The target is a WYL domain-containing protein from Martelella, and the sequence used here may cover just one of its domains.

Target sequence: MTTFFQTMRLLWIDAAVQSEQALLRRADICQTFDISISQAALDLRQFQTAFPGRLEYDRSAKGYRAAAQSMPSFPECEPATIRTSTASIAIAKKRLDRAKGGAA

Starting binder, a nanobody: QVQLQESGGGLVQPGGSLRLSCAASGSISSLYTMGWYRQAPGKQRELVAAITSGGITRYADSVKGRFTISRDNAKNTVYLQMNSLKPEDTAVYYCTAKEGLFSGFYWGQGTQVTVSS

Structure prediction before any mutation:
Amino acid sequence: MTTFFQTMRLLWIDAAVQSEQALLRRADICQTFDISISQAALDLRQFQTAFPGRLEYDRSAKGYRAAAQSMPSFPECEPATIRTSTASIAIAKKRLDRAKGGAA
Amino acid sequence: QVQLQESGGGLVQPGGSLRLSCAASGSISSLYTMGWYRQAPGKQRELVAAITSGGITRYADSVKGRFTISRDNAKNTVYLQMNSLKPEDTAVYYCTAKEGLFSGFYWGQGTQVTVSS
């Protein structure tokens, strides 16, 4: 159901809200993964479907935070490592996609 | 329906050791991730350690080098060996488990660990 790269983005979403006072906007997902706002919205919807109650929308800050007393969805994953590793994997994916699309 | 039962908590002097155990029972076929969280009075619950069925571990920075998580997949049991205990480790320790990467968590009722100075 969920592709590898979408799974990677869902891991990143959880990591992005794990630090104290972290705020996550759809634009942050777009900038990190070079994807459309529509895809970022779908990622957030799929994340919230899998983990009801993990995210809370902060209307004054206009972004998502970890809900009070919610727990990381992927406790086995170090959040700083996920944030840096997913950026590198996203770059590699773009290179592979260009190579595949360039082959005739 | 999975039930988690912690054991091994208690009172210990600073520098001492405790070993926590948590057995999963009920309608389970396998558990992907098992782990331990703790909550001190007036504090937020925090991750202590987690381990996957494949043996990948994660530790909170505050416990690295002192605590070791392990599991017995055949028994659906997770262990936390806690060495060099400090008063700051005083908390209720909760066992957790997940059946899959995207599944929710099961939680134990918690076991008290008290490190008195």

Residues are numbered sequentially along each chain, not by an antibody scheme. The site centres on a target loop running from M71 to E78, with neighbours including T7, L10, Q18, F51 and P79. It offers both hydrophobic side chains and acidic ones. All structures and binding outcomes here are computed predictions, and none has been measured. Each variant carries one or two swaps made on the parent, the best design so far.

Problem: How does K98R+G104P stack up against the starting nanobody on predicted binding?

Solution: Ahead of it, so this variant becomes the parent. In the binder's CDR3, K98 hydrogen bonds to the backbone of target S73. R98 keeps that bond and adds a salt bridge to target E76, which binder A50 now touches too. Position 104 makes no lasting contact as glycine or proline. Arginine's broad charged tip plausibly serves two partners at once, but proline may also help by stiffening the loop, so neither swap gets sole credit.

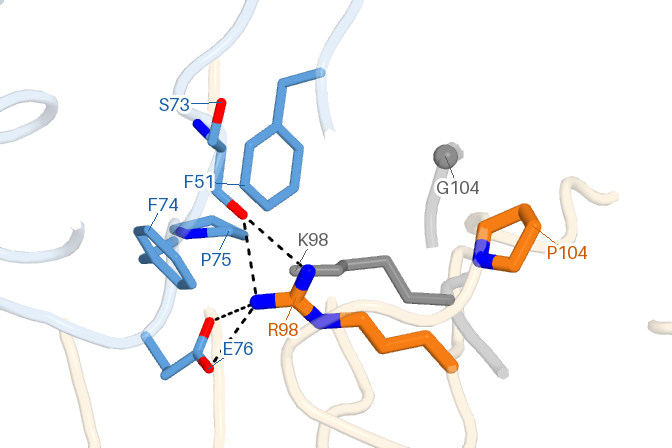
K98R+G104P near target S73 and E76, with old side chains gray, new ones orange and target residues blue. These views use one predicted model apiece and draw its polar contacts as dashes; a bond that most other predictions lack is treated as absent in the text.

Problem: I'm curious: is R58K+F105L predicted to hold the target more firmly than the parent does?

Solution: No, far less firmly, and the variant has no reliable placement on the target. Binder R58, in CDR2, hydrogen bonds to target Q18 and the backbone of P75 and C77, lies along E76 to P79, and forms a salt bridge with E78. Binder F105, in CDR3, rests against target P75. Lysine keeps the charge with less hydrogen-bonding reach, and leucine stays hydrophobic without the ring. Either loss could be responsible.

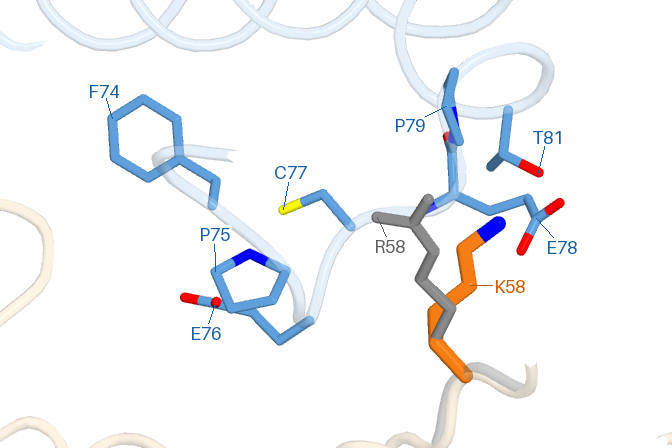
R58K, laid onto the parent's pose, near target P75, C77 and E78.

Problem: Tighter or looser predicted binding after F105I?

Solution: Much looser, with no convincing complex. This single swap removes the binder ring that lies against target P75. Aromatic faces often sit well on proline, and branched isoleucine probably cannot supply the same flat surface. Hydrophobic character alone seems insufficient here.

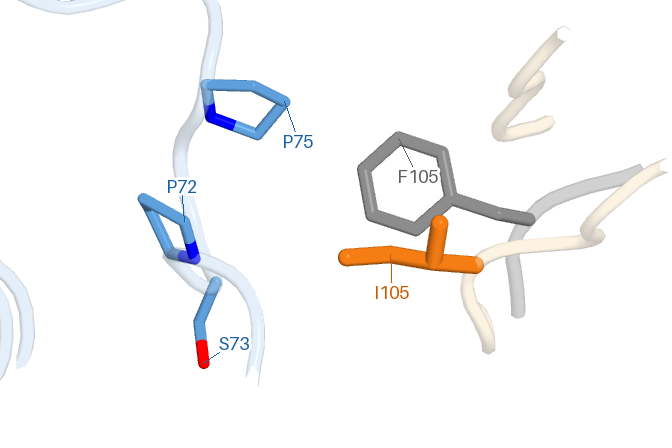
F105I beside target P72, S73 and P75.

Problem: Is R98M+F102L expected to make the binder stickier?

Solution: No, far less sticky, and how it would dock is uncertain. Methionine cannot reproduce the links from binder R98 to target S73 and E76. Leucine shrinks F102, a CDR3 residue nestled among target T7, L10, F51 and F74. A polar anchor and a hydrophobic one change together, so their shares of the loss are unknown.

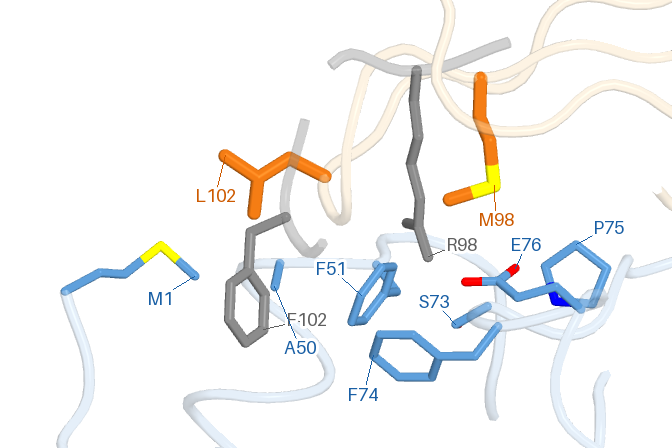
R98M+F102L near target F51, S73, F74 and E76.

Problem: Where does T52S+R58E stand against the parent on computed binding?

Solution: Far behind, without a dependable bound structure. In CDR2, binder T52 touches target E76, and serine trims away a methyl group. R58E puts a negative charge where arginine pairs with target E78. Repulsion from this acidic loop is a likely cause, although the swaps are not separated.

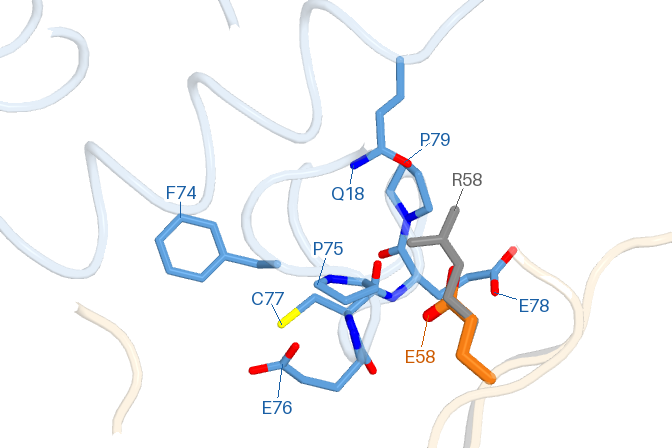
R58E, overlaid on the parent's pose, near target Q18, E76 and E78.

Problem: Would you expect Y32K+R98T to leave the target more firmly bound?

Solution: No, the predicted hold is far weaker, and no clear docking emerges. Binder Y32, in CDR1, leans on target E76, the salt-bridge partner of binder R98. Threonine is short and uncharged, so it cannot keep that bridge. A lysine at 32 might seem a substitute, but it does not rescue this variant.

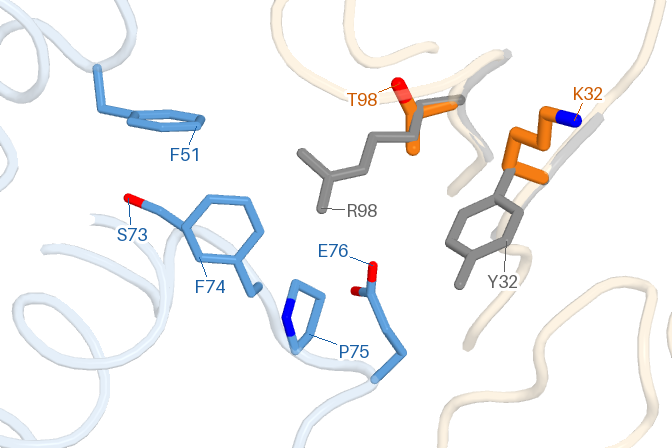
Y32K+R98T, laid onto the parent's pose, near target S73 and E76.

Problem: Does modelled binding tighten or loosen with R98G+F102L?

Solution: It loosens greatly, leaving the binder's position unresolved. Glycine removes the side chain that reaches target S73 and E76 and may make CDR3 floppier. Leucine again replaces the ring beside target F51 and F74, but with position 98 also changed, its own cost remains unclear.

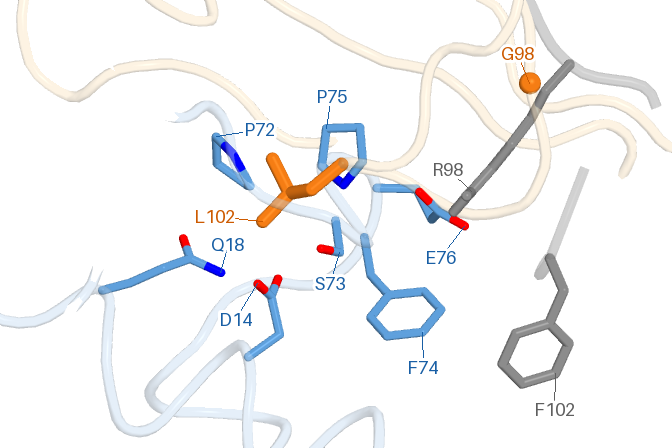
R98G+F102L, overlaid on the parent's pose, near target S73, F74 and E76.

Problem: Does T33G make the binder stickier in the prediction?

Solution: Yes, stickier, and T33G joins K98R+G104P in the parent. In CDR1, binder T33 touches and hydrogen bonds to target E76, whereas glycine hardly reaches it. Lost contacts do not explain a gain. Perhaps glycine leaves E76 more room beside binder R98, or lets CDR1 relax.

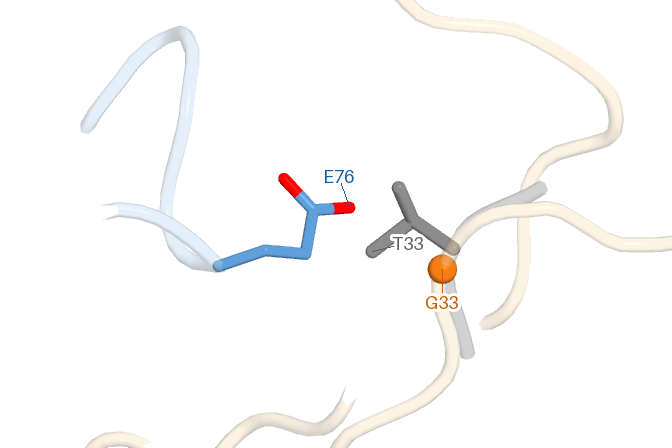
T33G beside target E76.

Problem: How does G33P+Y59H compare with this parent on predicted binding?

Solution: It falls far behind and finds no trustworthy fit. Binder G33 only grazes target E76, as Y59 in CDR2 does E78, so little direct contact is at stake. Proline may force an unsuitable backbone shape on CDR1, though histidine could also contribute.

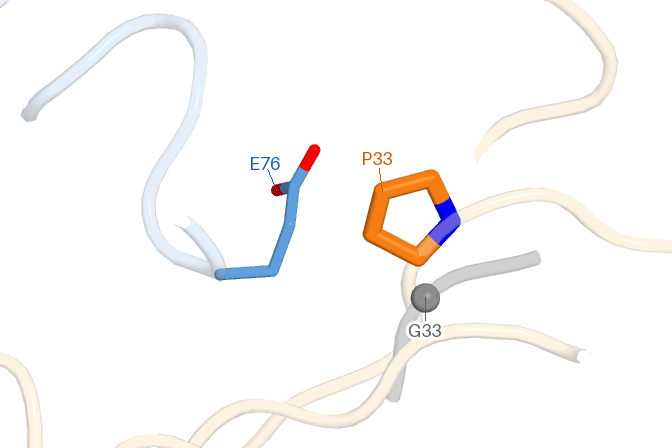
G33P beside target E76.

Problem: I'd value your view: does G33D+R98D give a firmer computed hold?

Solution: No, a far weaker one, with no settled binding arrangement. Binder R98 gives up its bonds to target S73 and E76, and both new aspartates would sit near that glutamate. Replacing an attraction with a cluster of negative charges probably drives the surfaces apart.

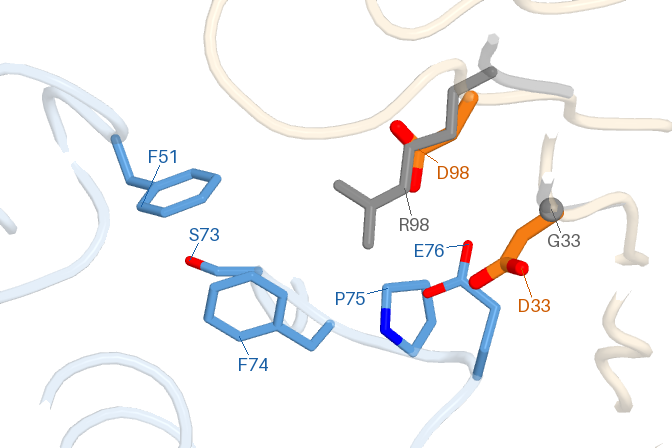
G33D+R98D, laid onto the parent's pose, near target S73 and E76.

Problem: Tighter or looser after A50R, by prediction?

Solution: Far looser, and the complex cannot be placed with confidence. Binder A50, in CDR2, fits closely against target P75 and E76. A positive charge looks attractive beside a glutamate, but there is probably no room for arginine where a methyl group already meets the target.

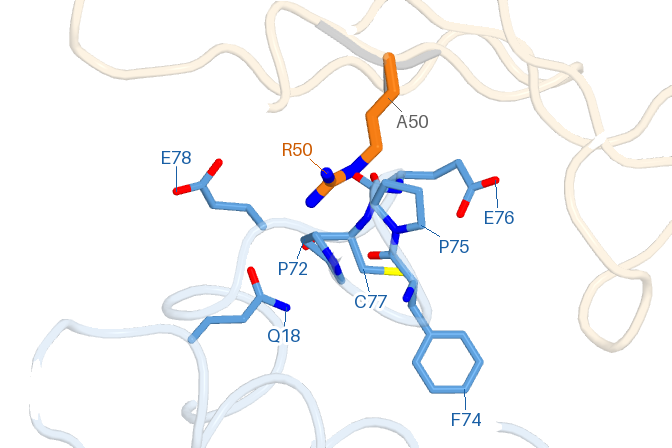
A50R, overlaid on the parent's pose, near target P75 and E76.

Problem: Should we expect a stickier binder from G33H+F102L?

Solution: No, it is predicted to be far less sticky, with its docking in doubt. Histidine adds bulk near target E76, while leucine removes the aromatic ring set among target T7, L10, F51 and F74. Binder R98 is intact this time, yet crowding at 33 and a poorer fit at 102 remain alternative explanations.

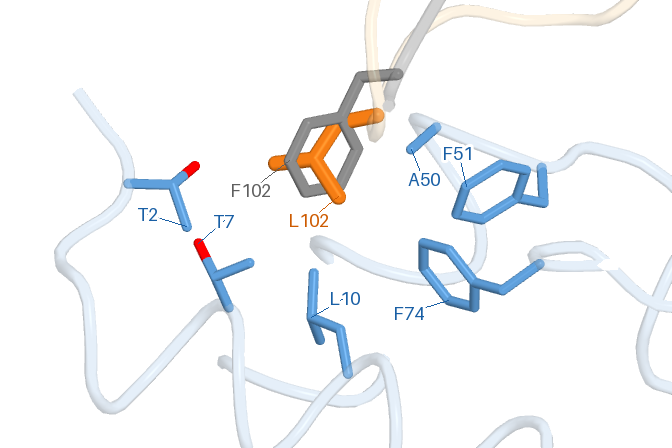
F102L among target T7, L10, F51 and F74.

Problem: How does R98L stack up against the parent on modelled binding?

Solution: Far behind, with no credible bound arrangement. Leucine's side chain can form neither the hydrogen bond to target S73 nor the salt bridge to E76. This swap isolates binder position 98, suggesting that losing arginine could account for much of the damage in the earlier pairs that replace it.

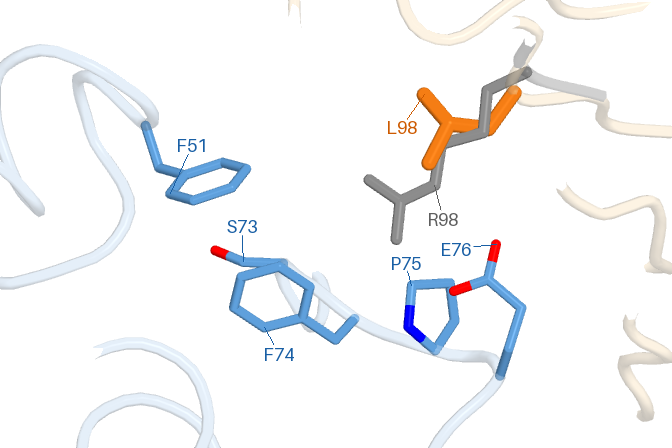
R98L, laid onto the parent's pose, near target S73 and E76.

Problem: I wonder whether S53D+Y59V binds the target more firmly in the model. What do you think?

Solution: Yes, more firmly by prediction, and both CDR2 swaps pass into the parent. Binder position 53 has no persistent target contact before or after, and valine loses Y59's faint touch on target E78. The contacts do not explain the gain, which might come from either swap subtly reshaping CDR2.

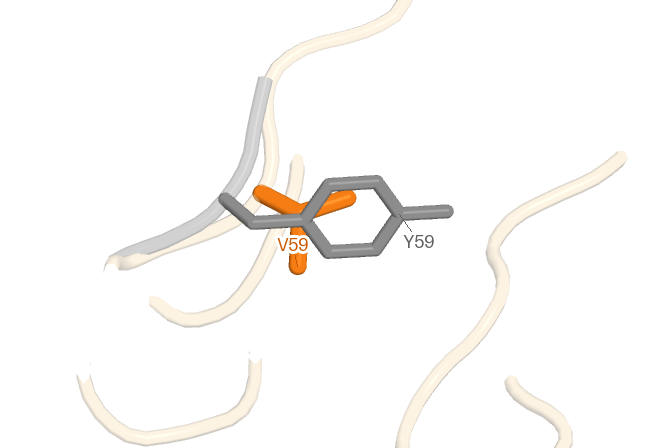
Y59V, with no target residue close enough to be drawn.

Problem: Is binding predicted to be tighter or looser with R58N+R98N?

Solution: Much looser, with no well-defined complex. The two binder arginines pair with target E78 and E76, respectively, and bond to the loop's backbone. Asparagine can hydrogen bond too, but it is neutral and probably too short to reach the same partners.

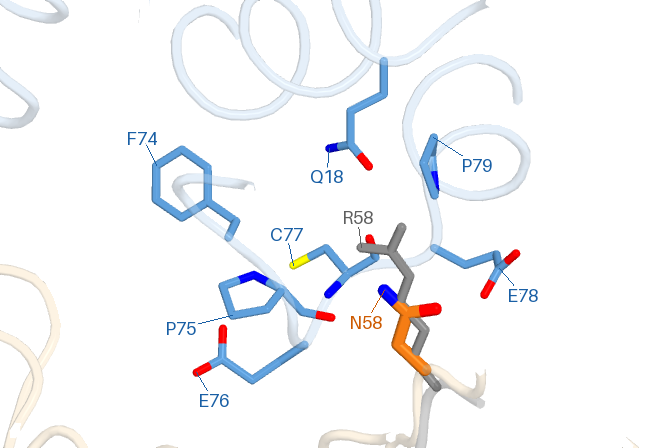
R58N, overlaid on the parent's pose, near target Q18, C77 and E78.

Problem: Does Y32A+R58Y make the modelled binder stickier?

Solution: No, far less sticky, and its placement is unreliable. Alanine strips away the binder ring beside target E76. Tyrosine keeps position 58 large, but cannot form the salt bridge to target E78 and is unlikely to match arginine's bonds to Q18, P75 and C77. Both swaps may hurt.

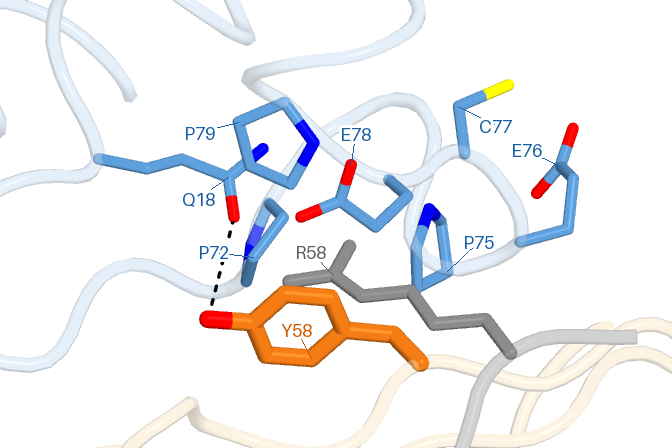
R58Y near target Q18, P75, C77 and E78.

Problem: Where does G33D+R58I land relative to the parent on predicted binding?

Solution: Far behind, without a convincing way to dock. Aspartate brings a negative charge near target E76, which glycine only brushes, and isoleucine removes the polar group that ties binder position 58 to target Q18, P75, C77 and E78. Repulsion and lost bonds are both plausible causes.

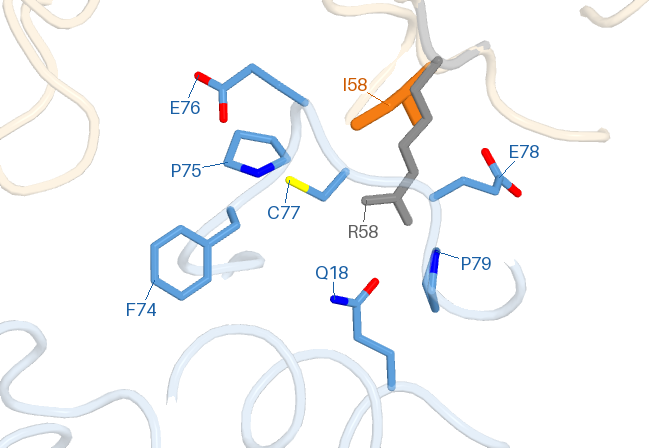
R58I, laid onto the parent's pose, near target Q18, P75, C77 and E78.

The best design overall carries T33G+S53D+Y59V+K98R+G104P. It is predicted to bind far better than the starting nanobody, with moderate confidence in the modelled interface.

Final sequence: QVQLQESGGGLVQPGGSLRLSCAASGSISSLYGMGWYRQAPGKQRELVAAITDGGITRVADSVKGRFTISRDNAKNTVYLQMNSLKPEDTAVYYCTAREGLFSPFYWGQGTQVTVSS

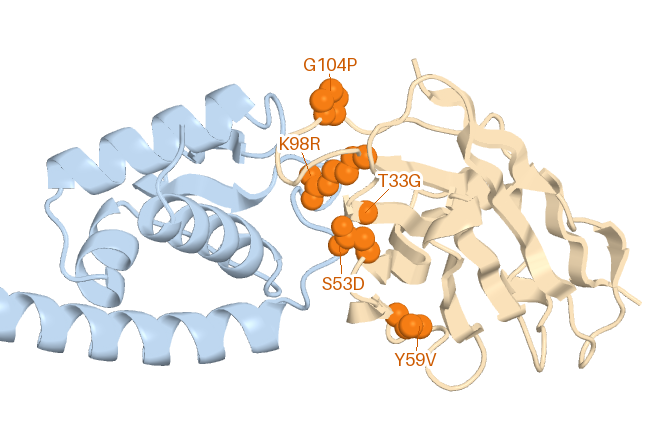
The whole final complex, with the target pale blue, the binder pale orange and side chains that differ from the start as orange spheres.

For this target, the predictions favor arginines at binder positions 58 and 98, each combining a salt bridge to a target glutamate with hydrogen bonding to the loop's backbone. A single swap supports this at 98, while the evidence at 58 is consistent but comes only from paired swaps. They also favor an aromatic F105 against target P75 and, less certainly, F102 in the patch around target F51 and F74. Binder Y32 and T52 flank target E76. Binder Y37, R45 and W107 meet target M71, L47 meets P75 and L101 meets F74, though no variant tests these five.

Near target E76, the predictions favor small binder residues, glycine at 33 and alanine at 50. P104, D53 and V59 come with improved variants but have no demonstrated individual role. The changes to avoid are replacing either arginine, trading the interface rings for aliphatic side chains, placing acids against the target's glutamates, and crowding position 50, even with a side chain of complementary charge.